# Reading the mutations in a minibinder against a DUF1599 protein

The target is a DUF1599 domain-containing protein.

Target sequence: MGEQSKNTDADRFKDITDKMSDTYKRKNHDYGNAFSEMYDELGINYGYGKIREKVNRIKTLKDNEAQVANEPLEDALLDCANYCILTLMEYQKRKEHGTD

Starting binder sequence: MRPEDMTDAELDEAGIRALVRTGLSDREKLRLYKHIVGQDVEAIARYRRPLADSPYVIELLERWGRRLRRRR

Every structure and binding outcome here is a computer prediction, not a measurement.

## 1. Arg17Val, Asp26Asn and Arg27Lys

With Arg17Val, Asp26Asn and Arg27Lys in the binder, predicted binding is far weaker than for the starting design. That design remains the template, the best so far and the basis for the next variant.

In the template, Asp26 on helix 2 forms a salt bridge with target Lys50 and hydrogen bonds with target Tyr46 and Tyr83. Binder Arg17 lies near target Arg52, while binder Arg27 only grazes the target. The variant has no reliable pose. Asparagine lacks the charge for a salt bridge, a plausible cause, though all three mutations could contribute.

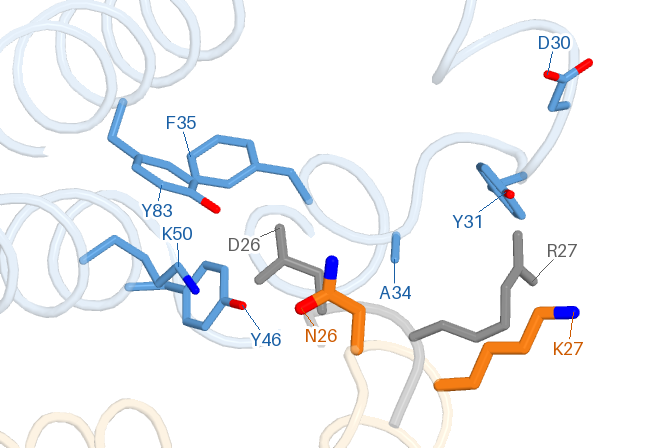
Asp26Asn and Arg27Lys, with old side chains gray, new ones orange and target residues, including Tyr46, Lys50 and Tyr83, blue. In every panel, a dashed line is a polar contact in that particular model; the text follows the consensus of the predictions, so the two can differ.

## 2. Asp26Trp, Leu68Phe and Arg71His

Next to the template, the variant with Asp26Trp, Leu68Phe and Arg71His is predicted to bind far worse. It cannot be placed with confidence. Bulky tryptophan is unlikely to reproduce the polar network of Asp26, but the helix 4 mutations may matter too: Arg71 normally hydrogen bonds to the backbone of target Glu41, although Leu68 has no stable contact.

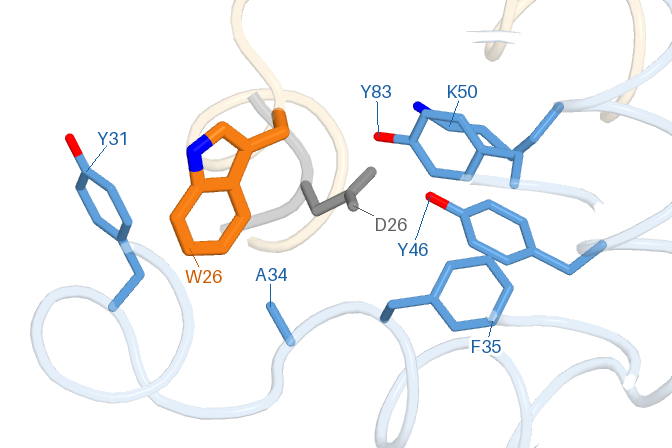
Asp26Trp overlaid on the template's pose, with target Tyr46, Lys50 and Tyr83.

## 3. Arg49Glu

If Arg49Glu is made, binding is likely to be poorer. The mutation reverses a charge in a binder loop that has no lasting contact with the target. The pose becomes uncertain, and the contacts do not explain why.

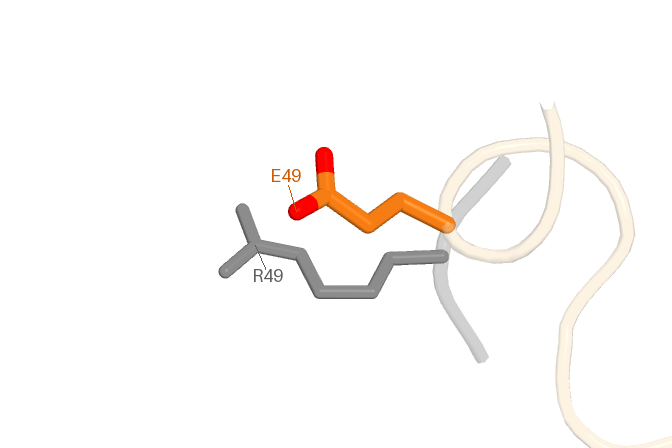
Arg49Glu overlaid on the template's pose, with no target residue near enough to draw.

## 4. Ile16Lys

With Ile16Lys in place, modelled binding is weaker than for the template. Ile16, on binder helix 1, rests against target Leu42 and Asn45, whereas the variant finds no convincing pose. A charged, flexible lysine probably makes a poor partner for the nonpolar leucine.

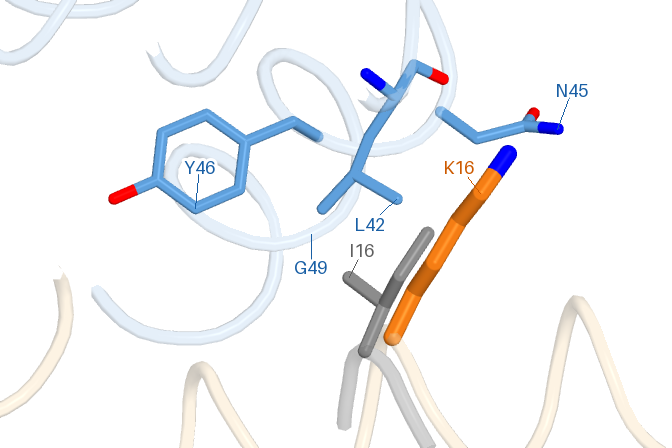
Ile16Lys overlaid on the template's pose, with target Leu42, Asn45, Tyr46 and Gly49.

## 5. Arg17Asp, Ala52Gly and Leu68Arg

Compared with the template, the variant carrying Arg17Asp, Ala52Gly and Leu68Arg is expected to bind worse. Aspartate at binder position 17 could turn repulsion from target Arg52 into attraction, but no dependable pose emerges to show it. Binder Ala52, in a loop, and Leu68 make no steady target contact, and the loss cannot be assigned to any one mutation.

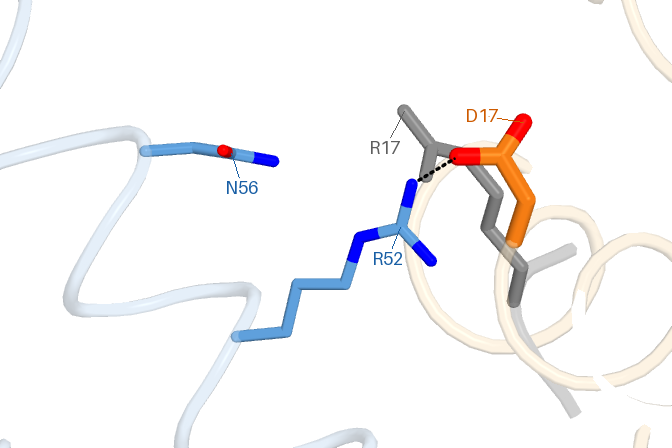
Arg17Asp with target Arg52 and Asn56.

## 6. Asp26Phe

If Asp26Phe is made alone, binding is likely to be far poorer. Phenylalanine can neither pair with the charge of target Lys50 nor replace the hydrogen bonds to target Tyr46 and Tyr83, and the binder's placement becomes unreliable. This variant isolates position 26 and suggests that its small, charged side chain anchors the interface.

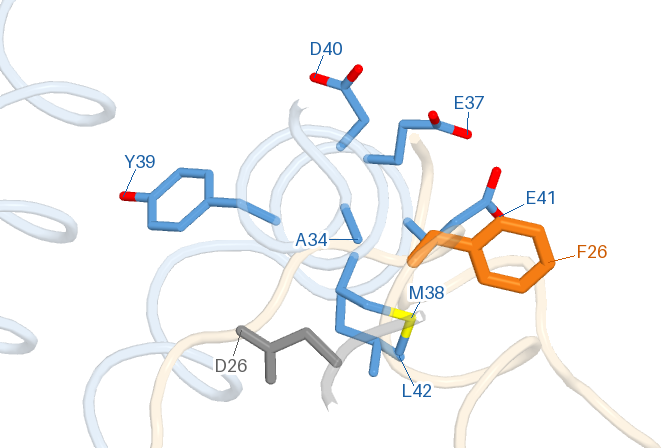
Asp26Phe overlaid on the template's pose, with target residues including Ala34, Glu37 and Met38.

## 7. Arg72Leu

With Arg72Leu in place, predicted binding is about the same, and the template is kept. The binder's last residue gives up a salt bridge with target Glu41, and leucine finds no steady partner. Chain ends are often mobile and exposed to water, which may explain why this bridge appears dispensable.

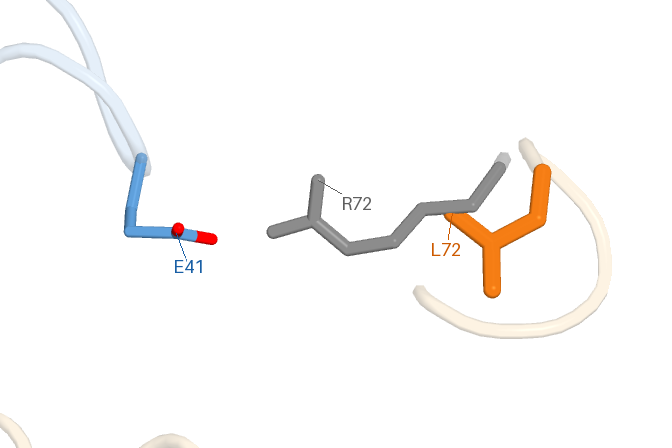
Arg72Leu with target Glu41.

## 8. Leu61Met

Next to the template, the Leu61Met variant is predicted to bind worse. Leu61, on binder helix 4, has no persistent target contact, yet the variant lacks a trustworthy pose. The contacts offer no explanation, though methionine might alter packing within the binder.

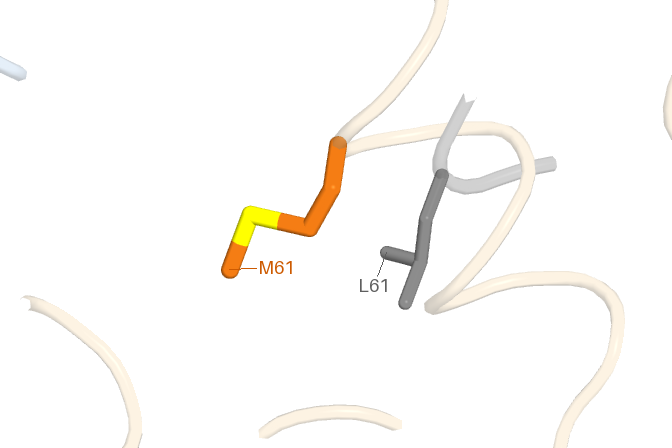
Leu61Met overlaid on the template's pose, with no target residue in drawing range.

## 9. Tyr33Arg

If Tyr33Arg is made, binding is expected to be poorer. Tyr33, on binder helix 2, lies against target Met38, Glu41 and Leu42 and hydrogen bonds to that glutamate. Arginine could in principle pair with the acid, but no clear pose results. The ring's fit against the two nonpolar residues is probably hard to replace.

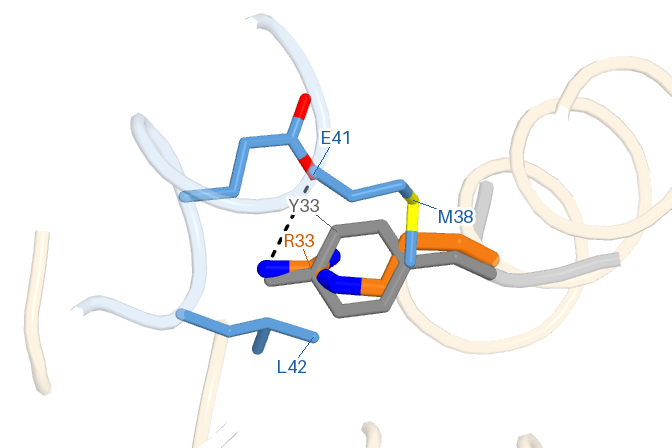
Tyr33Arg with target Met38, Glu41 and Leu42.

## 10. Val20Thr

With Val20Thr in place, predicted binding is stronger, and this variant becomes the template.

Val20, on binder helix 1, touches target Tyr46, Gly49, Lys50 and Glu53. Threonine keeps only the first two contacts, while binder Asp26 gains packing against target Phe35 and Tyr83. Threonine has valine's branched shape with a hydroxyl replacing one methyl, so it may preserve the local fit while letting the binder settle differently.

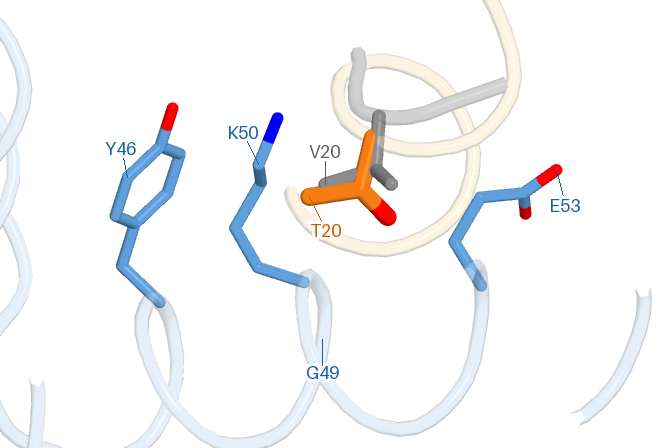
Val20Thr with target Tyr46, Gly49, Lys50 and Glu53.

## 11. Leu68Arg

Next to the new template, the Leu68Arg variant is predicted to bind far worse. Binder Leu68 has no regular partner on the target, so direct contacts do not account for the uncertain pose that follows. A charge replacing a nonpolar side chain may disturb how helix 4 sits in the fold.

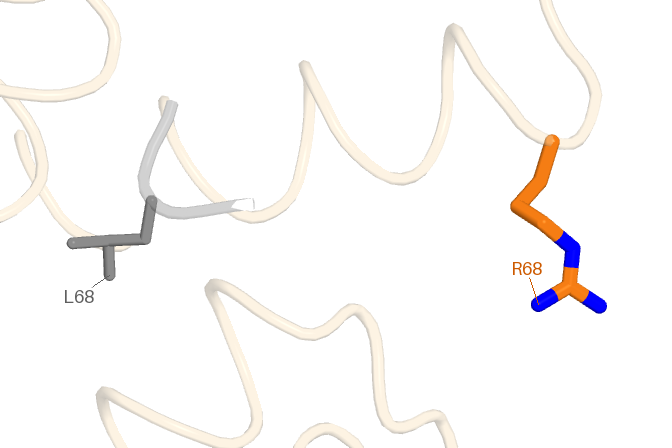
Leu68Arg overlaid on the template's pose, with no target residue close enough to show.

## 12. Thr20Val, Lys29Leu and Ser54Pro

If Thr20Val, Lys29Leu and Ser54Pro are made together, binding is likely to be far better. All three carry forward into the new template.

Lys29, on binder helix 2, lies against target Tyr46 and Lys50, bringing two positive charges together. Leucine keeps the tyrosine contact without that repulsion. Restoring binder Val20 recovers contact with target Lys50, while position 54, on helix 4, has no steady target contact before or after. Relief of repulsion is an appealing explanation, but Lys29Leu is not tested alone, and proline could help by stiffening the binder.

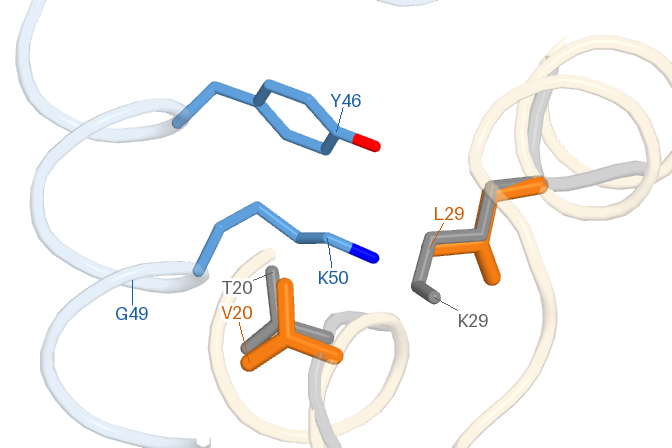
Thr20Val and Lys29Leu with target Tyr46, Gly49 and Lys50.

## 13. Leu24Phe, Asp26His and Leu30Phe

With Leu24Phe, Asp26His and Leu30Phe in place, computed binding is far weaker. In the template, loop residue Leu24 makes a backbone hydrogen bond with target Lys50, and Leu30 covers target Ala34, Glu37 and Met38. The variant has no credible pose. Losing the binder's Asp26 carboxylate may be enough, though the two phenylalanines could add crowding.

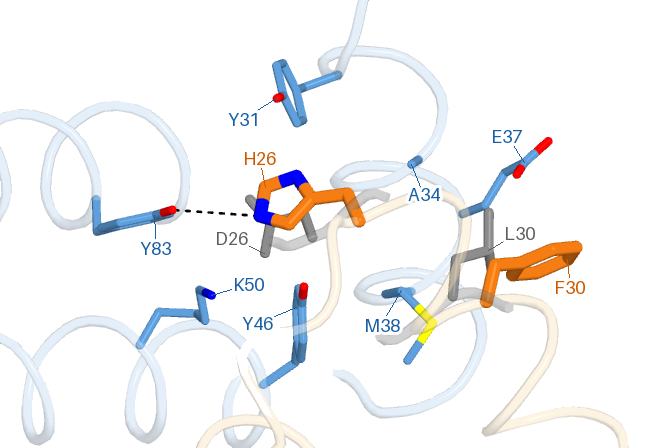
Asp26His and Leu30Phe with target residues including Glu37, Met38, Tyr46 and Lys50.

## 14. Leu30Lys

Next to the template, the Leu30Lys variant is predicted to bind about equally well, so leucine stays. At this helix 2 position, lysine loses contact with target Ala34, still lies along target Glu37 and Met38, and adds a salt bridge to that glutamate. Its hydrocarbon stem seems to stand in for leucine, with the new charge pair perhaps offsetting the lost packing.

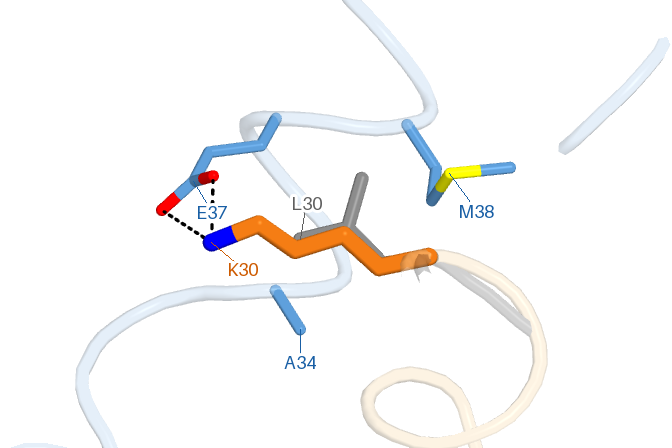
Leu30Lys with target Ala34, Glu37 and Met38.

## 15. Glu13Arg, Arg17Asp and Arg63Gln

If Glu13Arg, Arg17Asp and Arg63Gln are made, binding is likely to be comparable, and the template is unchanged. Binder Asp17 removes the positive charge near target Arg52 but only brushes that residue. Binder positions 13 and 63 remain without stable contacts, and binder Arg71 loses its hydrogen bond to the backbone of target Glu41. Gains and losses may cancel, or each may simply be small.

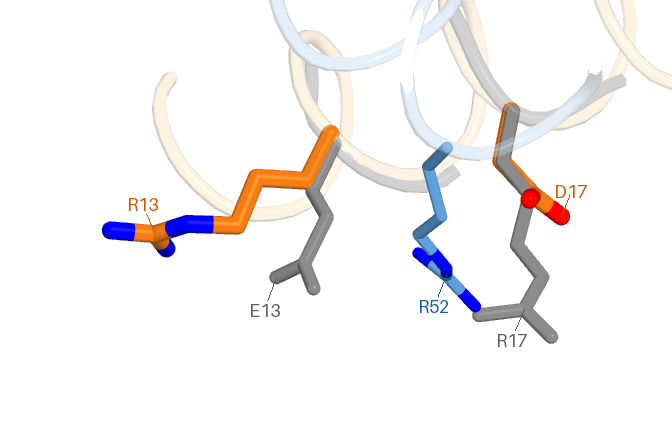
Arg17Asp and Glu13Arg with target Arg52.

## 16. Asp26Ile, Arg27Lys and Arg72Tyr

With Asp26Ile, Arg27Lys and Arg72Tyr in place, modelled binding is far weaker than for the template. No pose is well supported. The mutations remove the binder's salt bridge partners for target Lys50 and Glu41, while position 27 keeps its charge. Since Arg72Leu alone changes little, losing Asp26 is the likeliest cause.

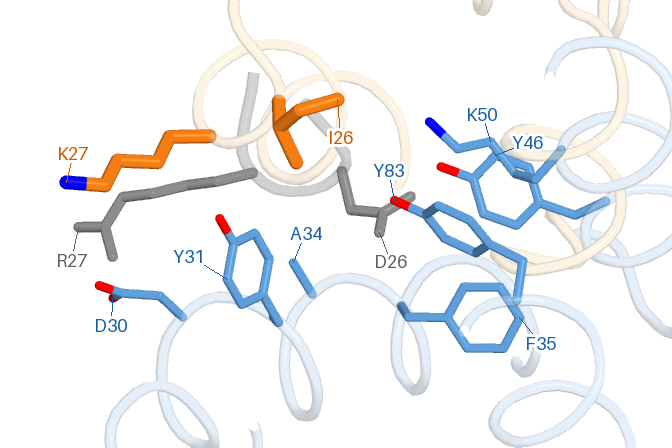
Asp26Ile and Arg27Lys overlaid on the template's pose, with target Ala34, Tyr46, Lys50 and Tyr83.

## 17. Ile16Tyr, Asp26Ile and Leu30Tyr

Compared with the template, the variant with Ile16Tyr, Asp26Ile and Leu30Tyr is expected to bind far worse. Its position on the target is unresolved. Isoleucine cannot supply the polar bonds of binder Asp26, and the larger tyrosines may fit poorly where binder Ile16 meets target Leu42 and binder Leu30 meets target Met38. These effects cannot be separated here.

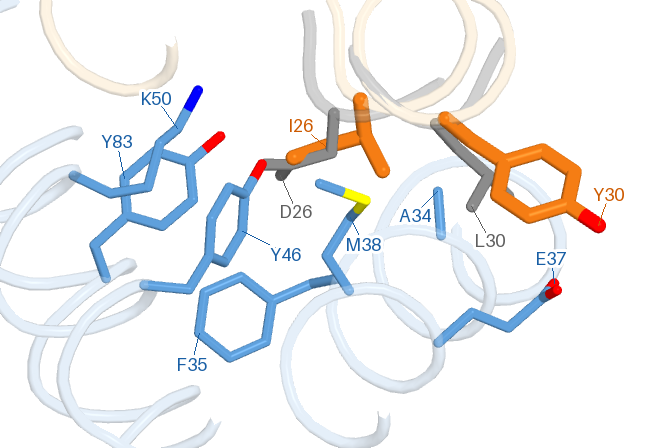
Asp26Ile and Leu30Tyr overlaid on the template's pose, with target Glu37, Met38, Tyr46 and Lys50.

## 18. Val20Lys

If Val20Lys is made, binding is likely to be far poorer. The binder's valine sits against target Tyr46, Gly49 and Lys50, but with lysine no reliable pose is found. A long, positive side chain probably crowds a site that accepts valine and threonine, and it may also repel target Lys50.

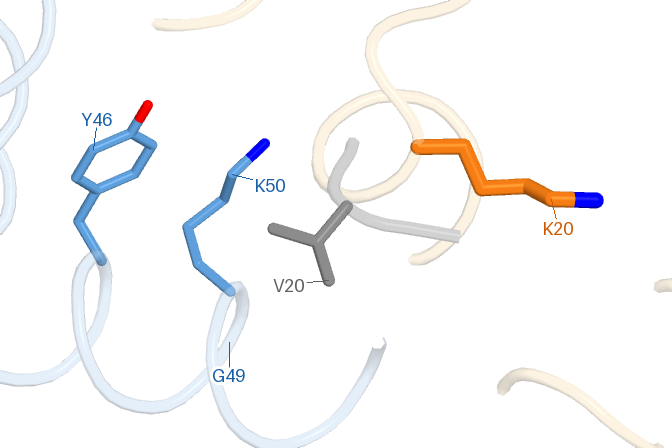
Val20Lys with target Tyr46, Gly49 and Lys50.

## 19. Ile16Ser

With Ile16Ser in place, predicted binding is far weaker than for the template. Serine scarcely reaches target Leu42 and Asn45, where isoleucine packs, and new packing between binder Asp26 and target Tyr46 does not compensate. Together with Ile16Lys, this suggests that the position needs nonpolar bulk.

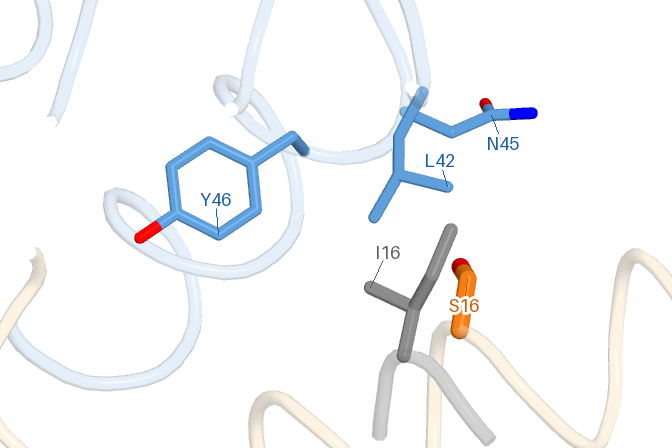
Ile16Ser with target Leu42, Asn45 and Tyr46.

## The final design and what the target favors

The best design overall is variant 12, which is predicted to bind far better than the start and has a confidently modelled interface. Because position 20 returns to valine, its only net mutations are Lys29Leu and Ser54Pro.

Final binder sequence: MRPEDMTDAELDEAGIRALVRTGLSDRELLRLYKHIVGQDVEAIARYRRPLADPPYVIELLERWGRRLRRRR

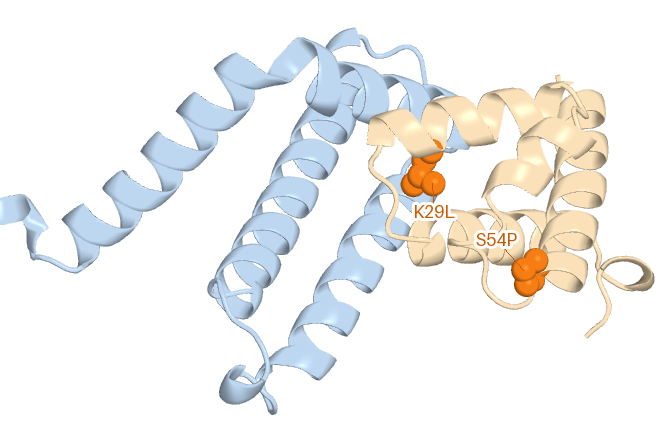
The final complex, with the target pale blue, the binder pale orange and the side chains from Lys29Leu and Ser54Pro as orange spheres.

The predictions favor an aspartate at binder position 26, bonded to target Lys50, Tyr46 and Tyr83. Every variant that replaces it fares far worse, although only Asp26Phe tests it alone. Around it, they favor nonpolar isoleucine at 16 against target Leu42, a small branched valine or threonine at 20 against target Tyr46 and Gly49, and tyrosine at 33 across target Met38, Glu41 and Leu42. Uncharged leucine at 29 appears to suit target Tyr46, though its benefit cannot be separated from the accompanying mutations.

There is more freedom at binder position 30, which accepts leucine or lysine, and at 72, whose salt bridge can go with little predicted cost. The predictions argue against positive charge beside target Lys50, lysine or serine at 16, and arginine at 33. They also favor keeping binder Arg49, Leu61 and Leu68, where mutations weaken predicted binding even though these residues make no steady contact with the target.